Nanobody substitutions against a glycoside hydrolase family 73 protein

The target was a glycoside hydrolase family 73 protein from Thiolapillus sp., possibly a single domain of it: MQEPNYVEKKPEPKLSKPGNPEAFTSFMFIAFGSWLTREGFDPKIVIAQSALETGWGRHTPGHNLFGIKSYHEDHMGTKKLVTTEVVNDREVHALAEFSSPNSFDASVRAYIHLIKHTRRYRHIMELLKGLPATAENAEKYITAVHDAGYSTDPKYVIKAMGCYNRVSSIIDSMVN

Starting nanobody (VHH), numbered sequentially along the chain: EVQLVESGGGLVQAGGSLRLSCVASGIDISKISIAWYRQPPGNERDWVATIFAKVTYYADSVKGRFTVSRDNAKNTLYLQMNSLEPEDTATYYCWDYAYRIWGQGTLVTVSS

Predicted starting complex, target first:
């Protein structure tokens, strides 16, 4: 037998199979998991919310993972607009967006900003600070953001927790 | 301050090999996803390889020829490039998924 080439069978870290939970979860976790963890989030939760919003990546209009309208994402929705509206501050910001290897980065930044820095949500990170990353605490987080108005769907928590359970299983198989 | 510094690029004949290094400071690379990208002249940056925990991922174009690895004691990411082809000519960058920063790059030129 040939020496095993330790080449991962999964595709490169791009969203390669829209609608496939394993492909979507793997993409999101590799691309954003470390970043979300550094920002104080449980990546399983954030990935689950995105899975619910996009149908596991089936629907990502404007590279929007969360359905959150971002000023920079709207401005960056076409690369053409960035080049035609360059000013010193916008040029520096646009270069940071273009230097990112992942076109979904702006959507994740919008989520982080929404939860951590707007009045409706910012108390939630403090309430759950230091708590372990369990399904019980994930449900507390999802319930709190829903109660704060993140979604009008009365079944949001049930649906998001369904996605969380699948996301958690996939991530656990990647890291264990 | 998180910094990534690439080295090891140069001119190499087709069929040759090079090993690139990316030394990280301000972050523990054993706890994050970290990757190699490359930018061929006049083109966008292309993903090459990613390492996360015990798992590695490769672009189809480099599978079987390139190996990504890391030395946690030296906080250094490596790219072993074998069987180099002229289309591998590019500036190679490391990318830190946690802080979302690039190194400054190291140029690899593969001549026939």
């Amino acid at each position: 037998m040939q020496e095993p080439n330790y080449v991962e069978k999964k595709p490169e870290p791009k969203l390669s199979k829209p609608g496939n939970p394993e492909a979507f979860t793997s993409f999101m976790f590799i691309a954003f998991g470390s970043w979300l963890t550094r920002e104080g989030f449980d990546p399983k939760i954030v990935i689950a919310q995105s899975a619910l919003e996009t149908g596991w990546g089936r629907h990502t209009p404007g590279h929007n993972l969360f359905g959150i309208k971002s000023y920079h994402e709207d401005h960056m929705g076409t690369k053409k607009l960035v080049t035609t509206e360059v000013v010193n501050d916008r040029e520096v910001h646009a270069l940071a967006e273009f230097s990112s290897p992942n076109s979904f980065d702006a959507s994740v930044r919008a989520y982080i900003h929404l939860i951590k820095h707007t009045r409706r949500y910012r108390h939630i990170m403090e309430l759950l600070k230091g708590l372990p990353a369990t399904a019980e605490n994930a449900e507390k987080y999802i319930t709190a953001v829903h109660d704060a108005g993140y979604s009008t769907d009365p079944k949001y928590v049930i649906k998001a927790m369904g996605c969380y359970n699948r996301v958690s299983s996939i991530i656990d198989s990647m890291v264990n | 301050e998180v910094q990534l510094v690439e080295s090891g690029g140069g001119l190499v004949q087709a069929g040759g090999s090079l090993r690139l290094s990316c030394v990280a400071s301000g972050i523990d690379i054993s706890k994050i996803s970290i990757a190699w990208y490359r930018q061929p002249p006049g083109n966008e940056r292309d993903w090459v390889a990613t390492i996360f925990a015990k798992v590695t991922y490769y672009a189809d174009s480099v599978k079987g020829r390139f190996t990504v690895s890391r030395d946690n004691a030296k906080n250094t990411l490596y790219l072993q490039m074998n069987s180099l082809e002229p289309e591998d000519t590019a500036t190679y960058y490391c990318w830190d998924y946690a802080y979302r920063i690039w190194g400054q790059g190291t140029l690899v030129t593969v001549s026939s």

All structures and effects were computed rather than measured, by comparing predicted interfaces.

1. A98→K, in CDR3, came out far behind the starting design in the prediction. A98 had rested against target S34, with its backbone hydrogen-bonded to target R38, whereas the lysine variant could not be placed reliably. A long, positive side chain probably fitted poorly in a tight spot beside an arginine.

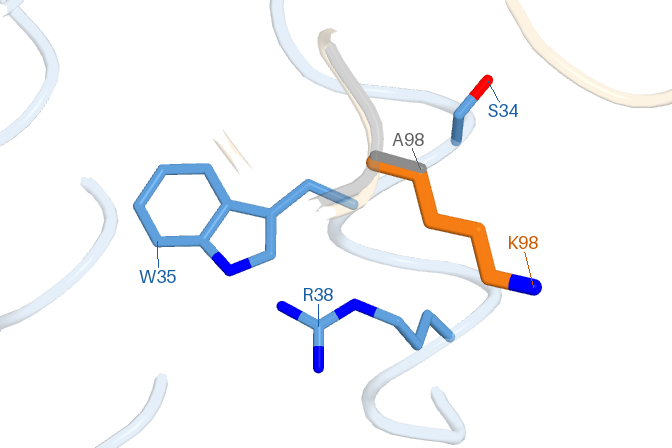
A98→K laid onto the earlier pose near target S34, W35 and R38, with the old side chain gray, the new one orange and target residues blue. Each close-up shows one of several predicted models, with close polar atoms joined by dashes; only those that persist from model to model count as bonds in the text.

2. With V55→K/Y97→L, predicted affinity decreased. In CDR2, K55 gave up valine's faint contact with target M174. In CDR3, Y97 had packed against target A31, but the smaller leucine only grazed target I30, A31 and W35. The binder shifted, losing the packing of its I32 and both hydrogen bonds of its S33. Either substitution could have been responsible.

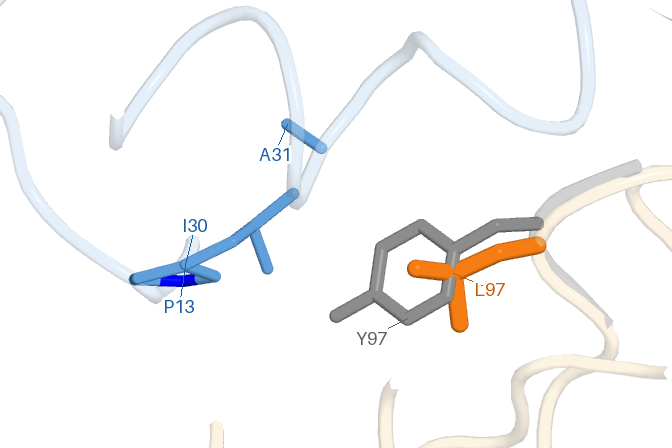
Y97→L with target P13, I30 and A31.

3. S33→A/V55→I was predicted to be helpful and became the working design. In CDR1, A33 kept the backbone hydrogen bond to target S34 but lost serine's packing and hydrogen bond with target I30. I55 brushed target E8 as well as M174, while binder F52 lost target V175. These changes, mostly losses, did not explain the gain, although the serine hydroxyl was evidently dispensable.

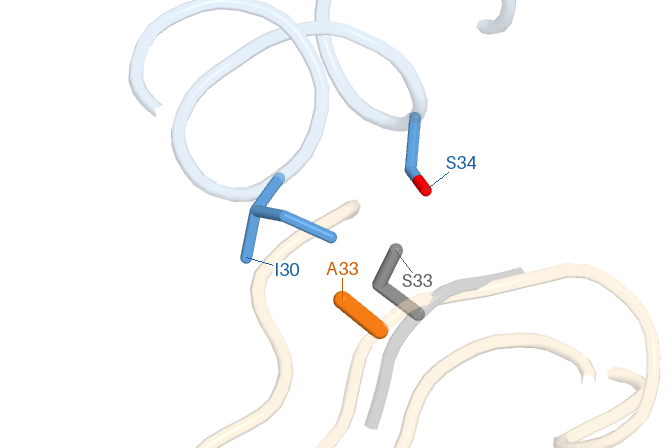
S33→A with target I30 and S34.

4. Y57→F/Y99→R decreased predicted affinity sharply. Y57 in CDR2 had touched target K10, P13 and I30, of which phenylalanine kept only I30. R99 in CDR3 lay against target R38 as the tyrosine had, but brought two positive charges together. The binder moved, and its I32 and A33 lost hold of target S34. Repulsion was a plausible cause, though it was not tested alone.

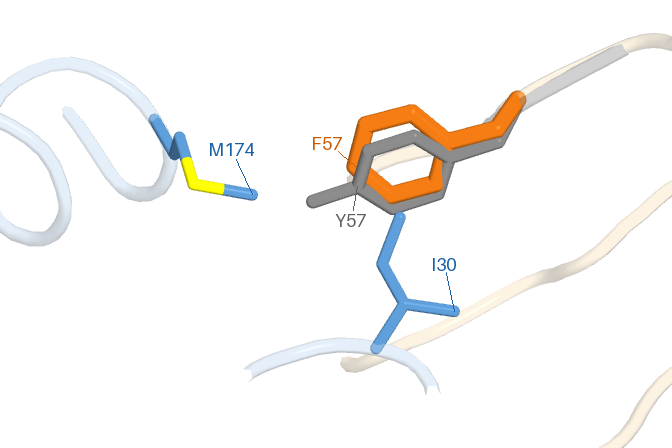
Y57→F with target I30 and M174, the old binder laid onto the new pose.

5. F52→Y/R100→K came out behind in the prediction. Y52 in CDR2 retained the ring's contacts with target F29 and I30. K100 in CDR3 kept the salt bridge to target D105 and the packing against target W35, but lost target F32 and the hydrogen bond to the target's A31 backbone. As the pose changed, binder W102 stopped packing against target S99 and P101. Charge alone may not have replaced arginine's broad, hydrogen-bonding guanidinium group.

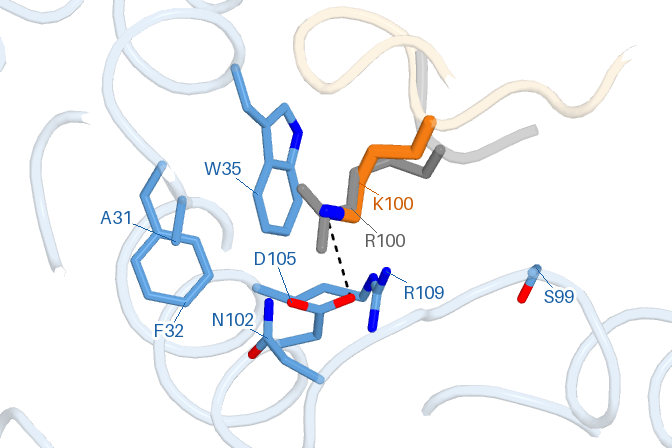
R100→K among target residues including A31, F32, W35 and D105.

6. I32→V/F52→V was predicted to be harmful. Binder I32 had sat against target S34, and binder F52 against target F29 and I30. The valines only skimmed those partners, and the binder changed position. Both substitutions shortened a hydrophobic side chain, so one or both probably left the interface underfilled.

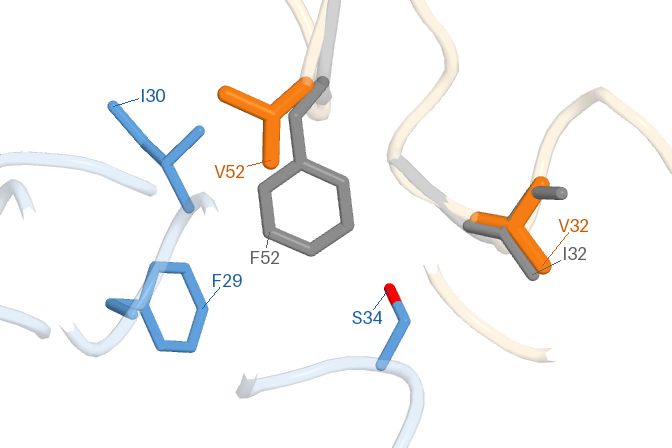
I32→V/F52→V with target F29, I30 and S34, the old binder laid onto the new pose.

7. F52→D caused a large decrease in predicted affinity. The phenyl ring had covered target F29 and I30, and with aspartate no dependable binding arrangement emerged. A short carboxylate is costly to strip of water, and this nonpolar patch presumably offered nothing in return.

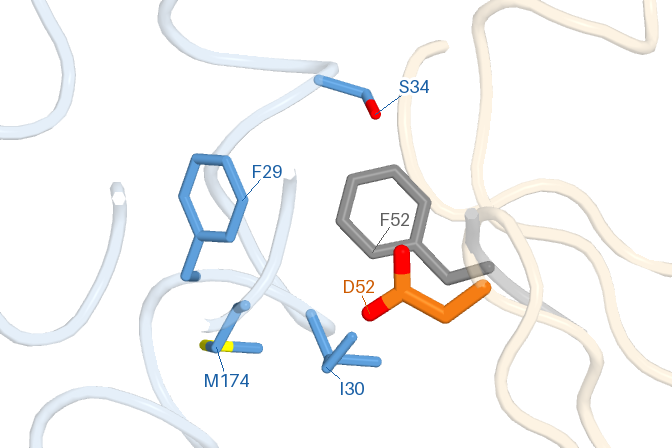
F52→D laid onto the earlier pose, with target F29, I30, S34 and M174.

8. R100→F came out behind the working design in the prediction. Phenylalanine kept target W35 and reached target Y6, but gave up the target's F32, the D105 salt bridge and the A31 hydrogen bond. In the altered pose, binder A53 and K54 met target V175 and N176, and binder Y97 formed a backbone hydrogen bond with target W35. Meanwhile, binder Y37 and W95 left target P101, and binder W102 stopped packing against target S99. The new contacts apparently did not make up for the old.

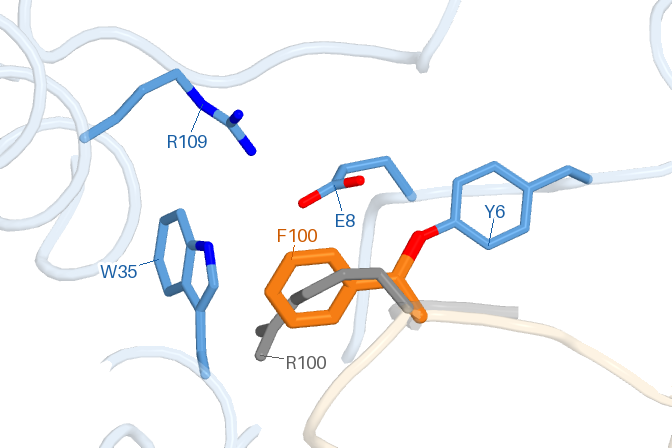
R100→F with target Y6, E8, W35 and R109, the old binder laid onto the new pose.

9. Predicted affinity increased with Y57→R, which joined the working design. Arginine kept tyrosine's contact with target I30 but not those with target K10 and P13. The binder also shifted, and its W102 ceased to pack against target S99. Arginine can lay its aliphatic stem on a nonpolar residue while leaving its charge in water, but the contacts themselves did not account for the improvement.

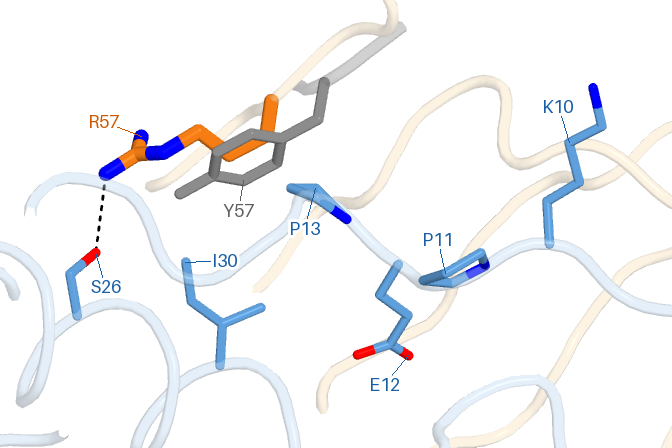
Y57→R with target K10 to P13, S26 and I30.

10. A33→Y was predicted to be very harmful. The alanine had sat close enough to target S34 for a backbone hydrogen bond, and the tyrosine variant yielded no trustworthy complex. Since serine and alanine had both been accommodated, the likely problem was lack of room for a ring against the target helix.

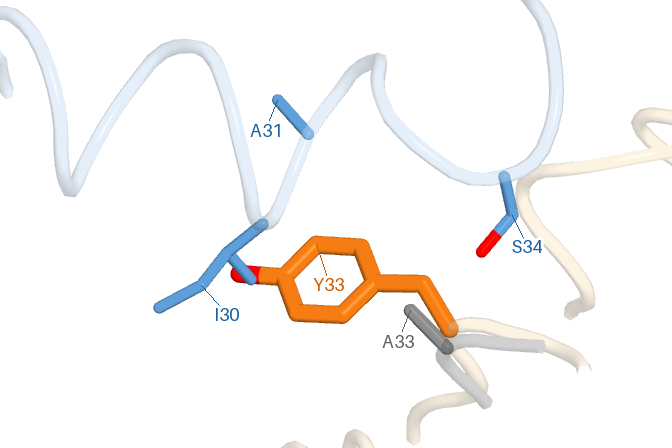
A33→Y laid onto the earlier pose, with target I30, A31 and S34.

11. F52→W/I55→W came out far behind in the prediction. W52 added target V175 to the existing F29 and I30 contacts, and W55 added target I30 to M174, while binder R57 lost its contact with target I30. Two bulky indoles may have crowded the same patch, and touching more of the target did not make a better design.

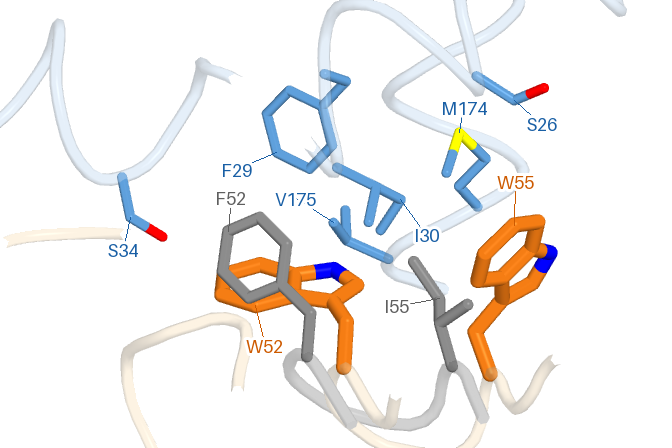
F52→W/I55→W near target F29, I30, M174 and V175.

12. F52→Y/T56→I came out ahead in the prediction, and both substitutions were carried forward. Y52 still covered target F29 and I30, and now also packed against target S34 and hydrogen-bonded to its backbone. Binder position 56 made no lasting contact before or after, but its neighbor I55 gained target F29. The hydroxyl's bond was a plausible source of the gain. However, Y52 had not formed it in trial 5, so its value may have depended on the surrounding sequence, and I56 may have helped indirectly.

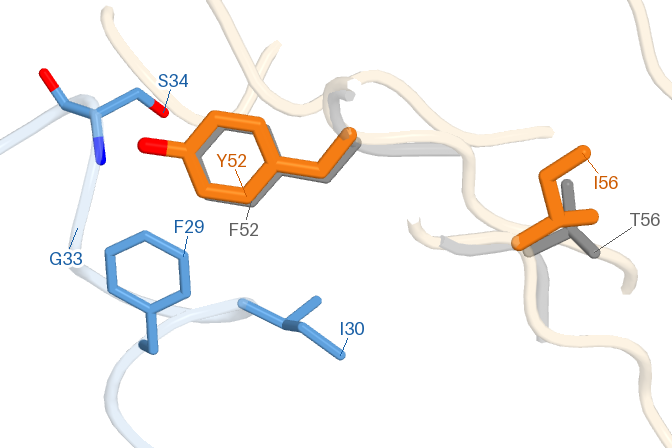
F52→Y/T56→I with target F29, I30, G33 and S34.

13. I34→M/A53→G was predicted to be harmless, but brought no advantage and was not kept. Neither binder position engaged the target consistently, before or after, which probably explained the flat result. A new contact between binder K54 and target N176 made no evident difference.

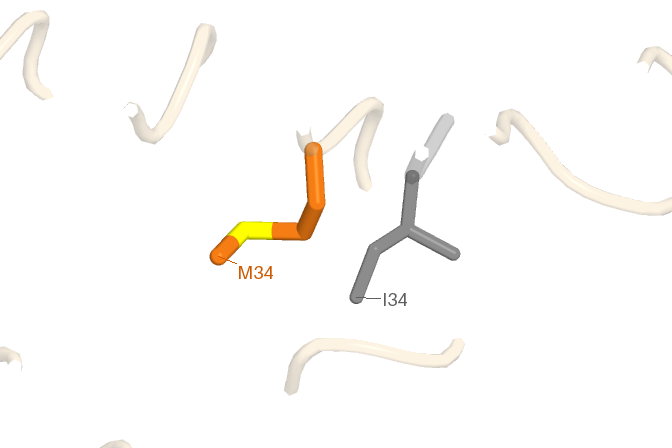
Binder I34→M, with no target residue close enough to draw.

14. K31→N/I34→M left predicted affinity about the same, and the working design stayed as it was. Binder N31 grazed target S34 just as the lysine had, and binder M34 again found no steady partner. These CDR1 side chains seemed to contribute little to the interface.

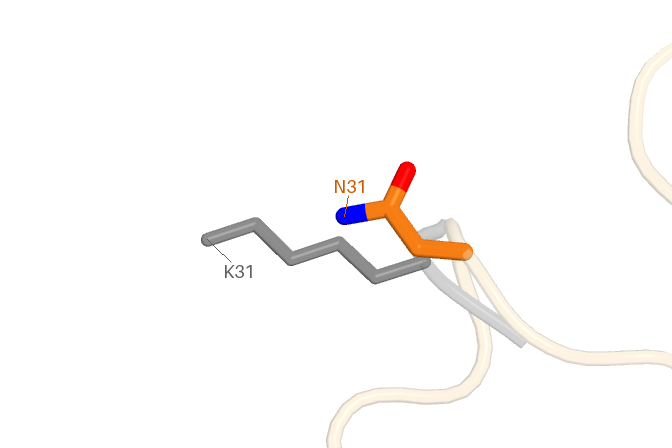
Binder K31→N, with no target residue near enough to show.

15. Predicted affinity decreased steeply with I32→V/Y52→G. Binder I32 and Y52 had both pressed on target S34, with the tyrosine also covering target F29 and I30, and the variant had no reliable placement. Removing the ring and its hydrogen bond was the larger chemical change, but as in trial 6, the effects of the two positions could not be separated.

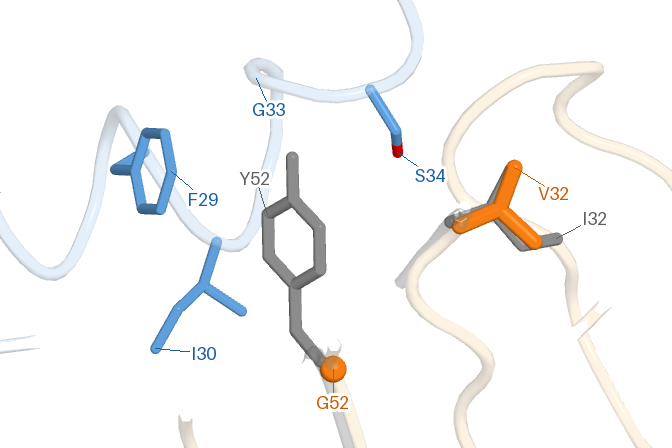
I32→V/Y52→G laid onto the earlier pose, with target F29, I30, G33 and S34.

16. Y52→G/A98→T was predicted to be strongly harmful. Glycine kept none of the tyrosine's contacts. T98 hydrogen-bonded to target S34 and packed against target S34 and R38, but lacked alanine's backbone bond to R38. Binder I32 and A33 also lost target S34, and binder I55 lost target F29. Together with the previous trial, this suggested that the ring at 52 supported neighboring contacts, though threonine may have added to the damage.

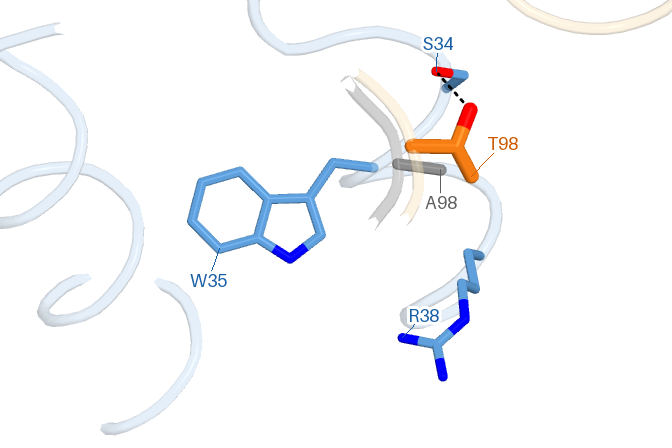
A98→T with target S34, W35 and R38.

17. R57→I/W95→Y came out far behind in the prediction. In the working design, R57 only brushed target S26, I30 and M174, whereas isoleucine settled against I30. W95 in CDR3 had covered target S100 and P101, but tyrosine merely grazed target D105. Binder Y97 lost target I30, and binder K54 gained target N176. Aromatic faces pack well against proline, so losing the indole was a likely cost, although neither substitution was tried alone.

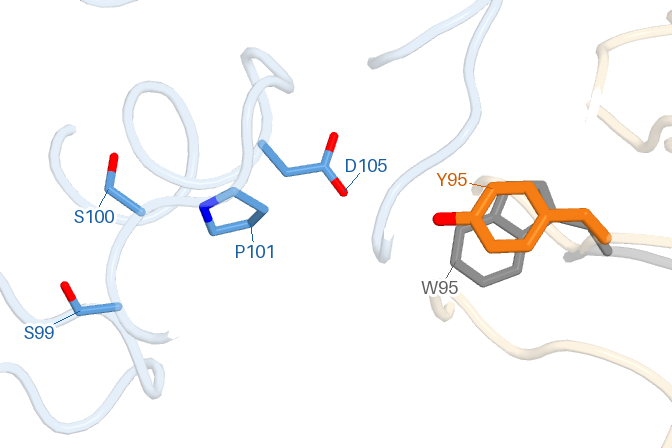
W95→Y with target S99, S100, P101 and D105.

The best design came from trial 12 and carried S33→A/F52→Y/V55→I/T56→I/Y57→R. It came out far ahead of the start in the prediction, with a confidently modelled interface.

Final sequence: EVQLVESGGGLVQAGGSLRLSCVASGIDISKIAIAWYRQPPGNERDWVATIYAKIIRYADSVKGRFTVSRDNAKNTLYLQMNSLEPEDTATYYCWDYAYRIWGQGTLVTVSS

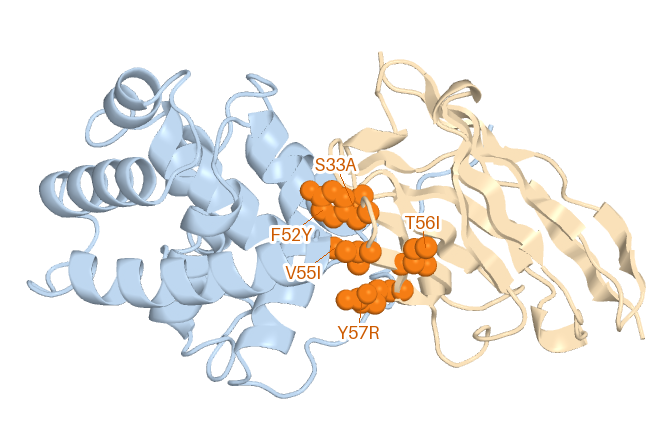
The whole final complex, with the target pale blue, the binder pale orange and the side chains that differ from the start as orange spheres.

The predictions favored a close fit along the target's helical stretch from F29 to R38. On the binder, this meant an aromatic ring at 52 over target F29 and I30, best as tyrosine alongside I55 and I56. It also meant small residues at 33 and 98, where the backbone bonded to target S34 and R38. Arginine was preferred to tyrosine at 57, and did best at 100, where it joined packing on target F32 and W35 to a salt bridge with target D105. The best design also kept I32 and Y97 against the helix, and Y37, W95 and W102 around target P101, though none of these was changed in isolation.

The predictions disfavored aspartate at binder position 52, tyrosine at 33, lysine at 98 and phenylalanine at 100. Paired substitutions also argued against small residues at 52, tryptophans at both 52 and 55, a positive charge at 99 beside target R38, and smaller side chains at 32, 95 or 97.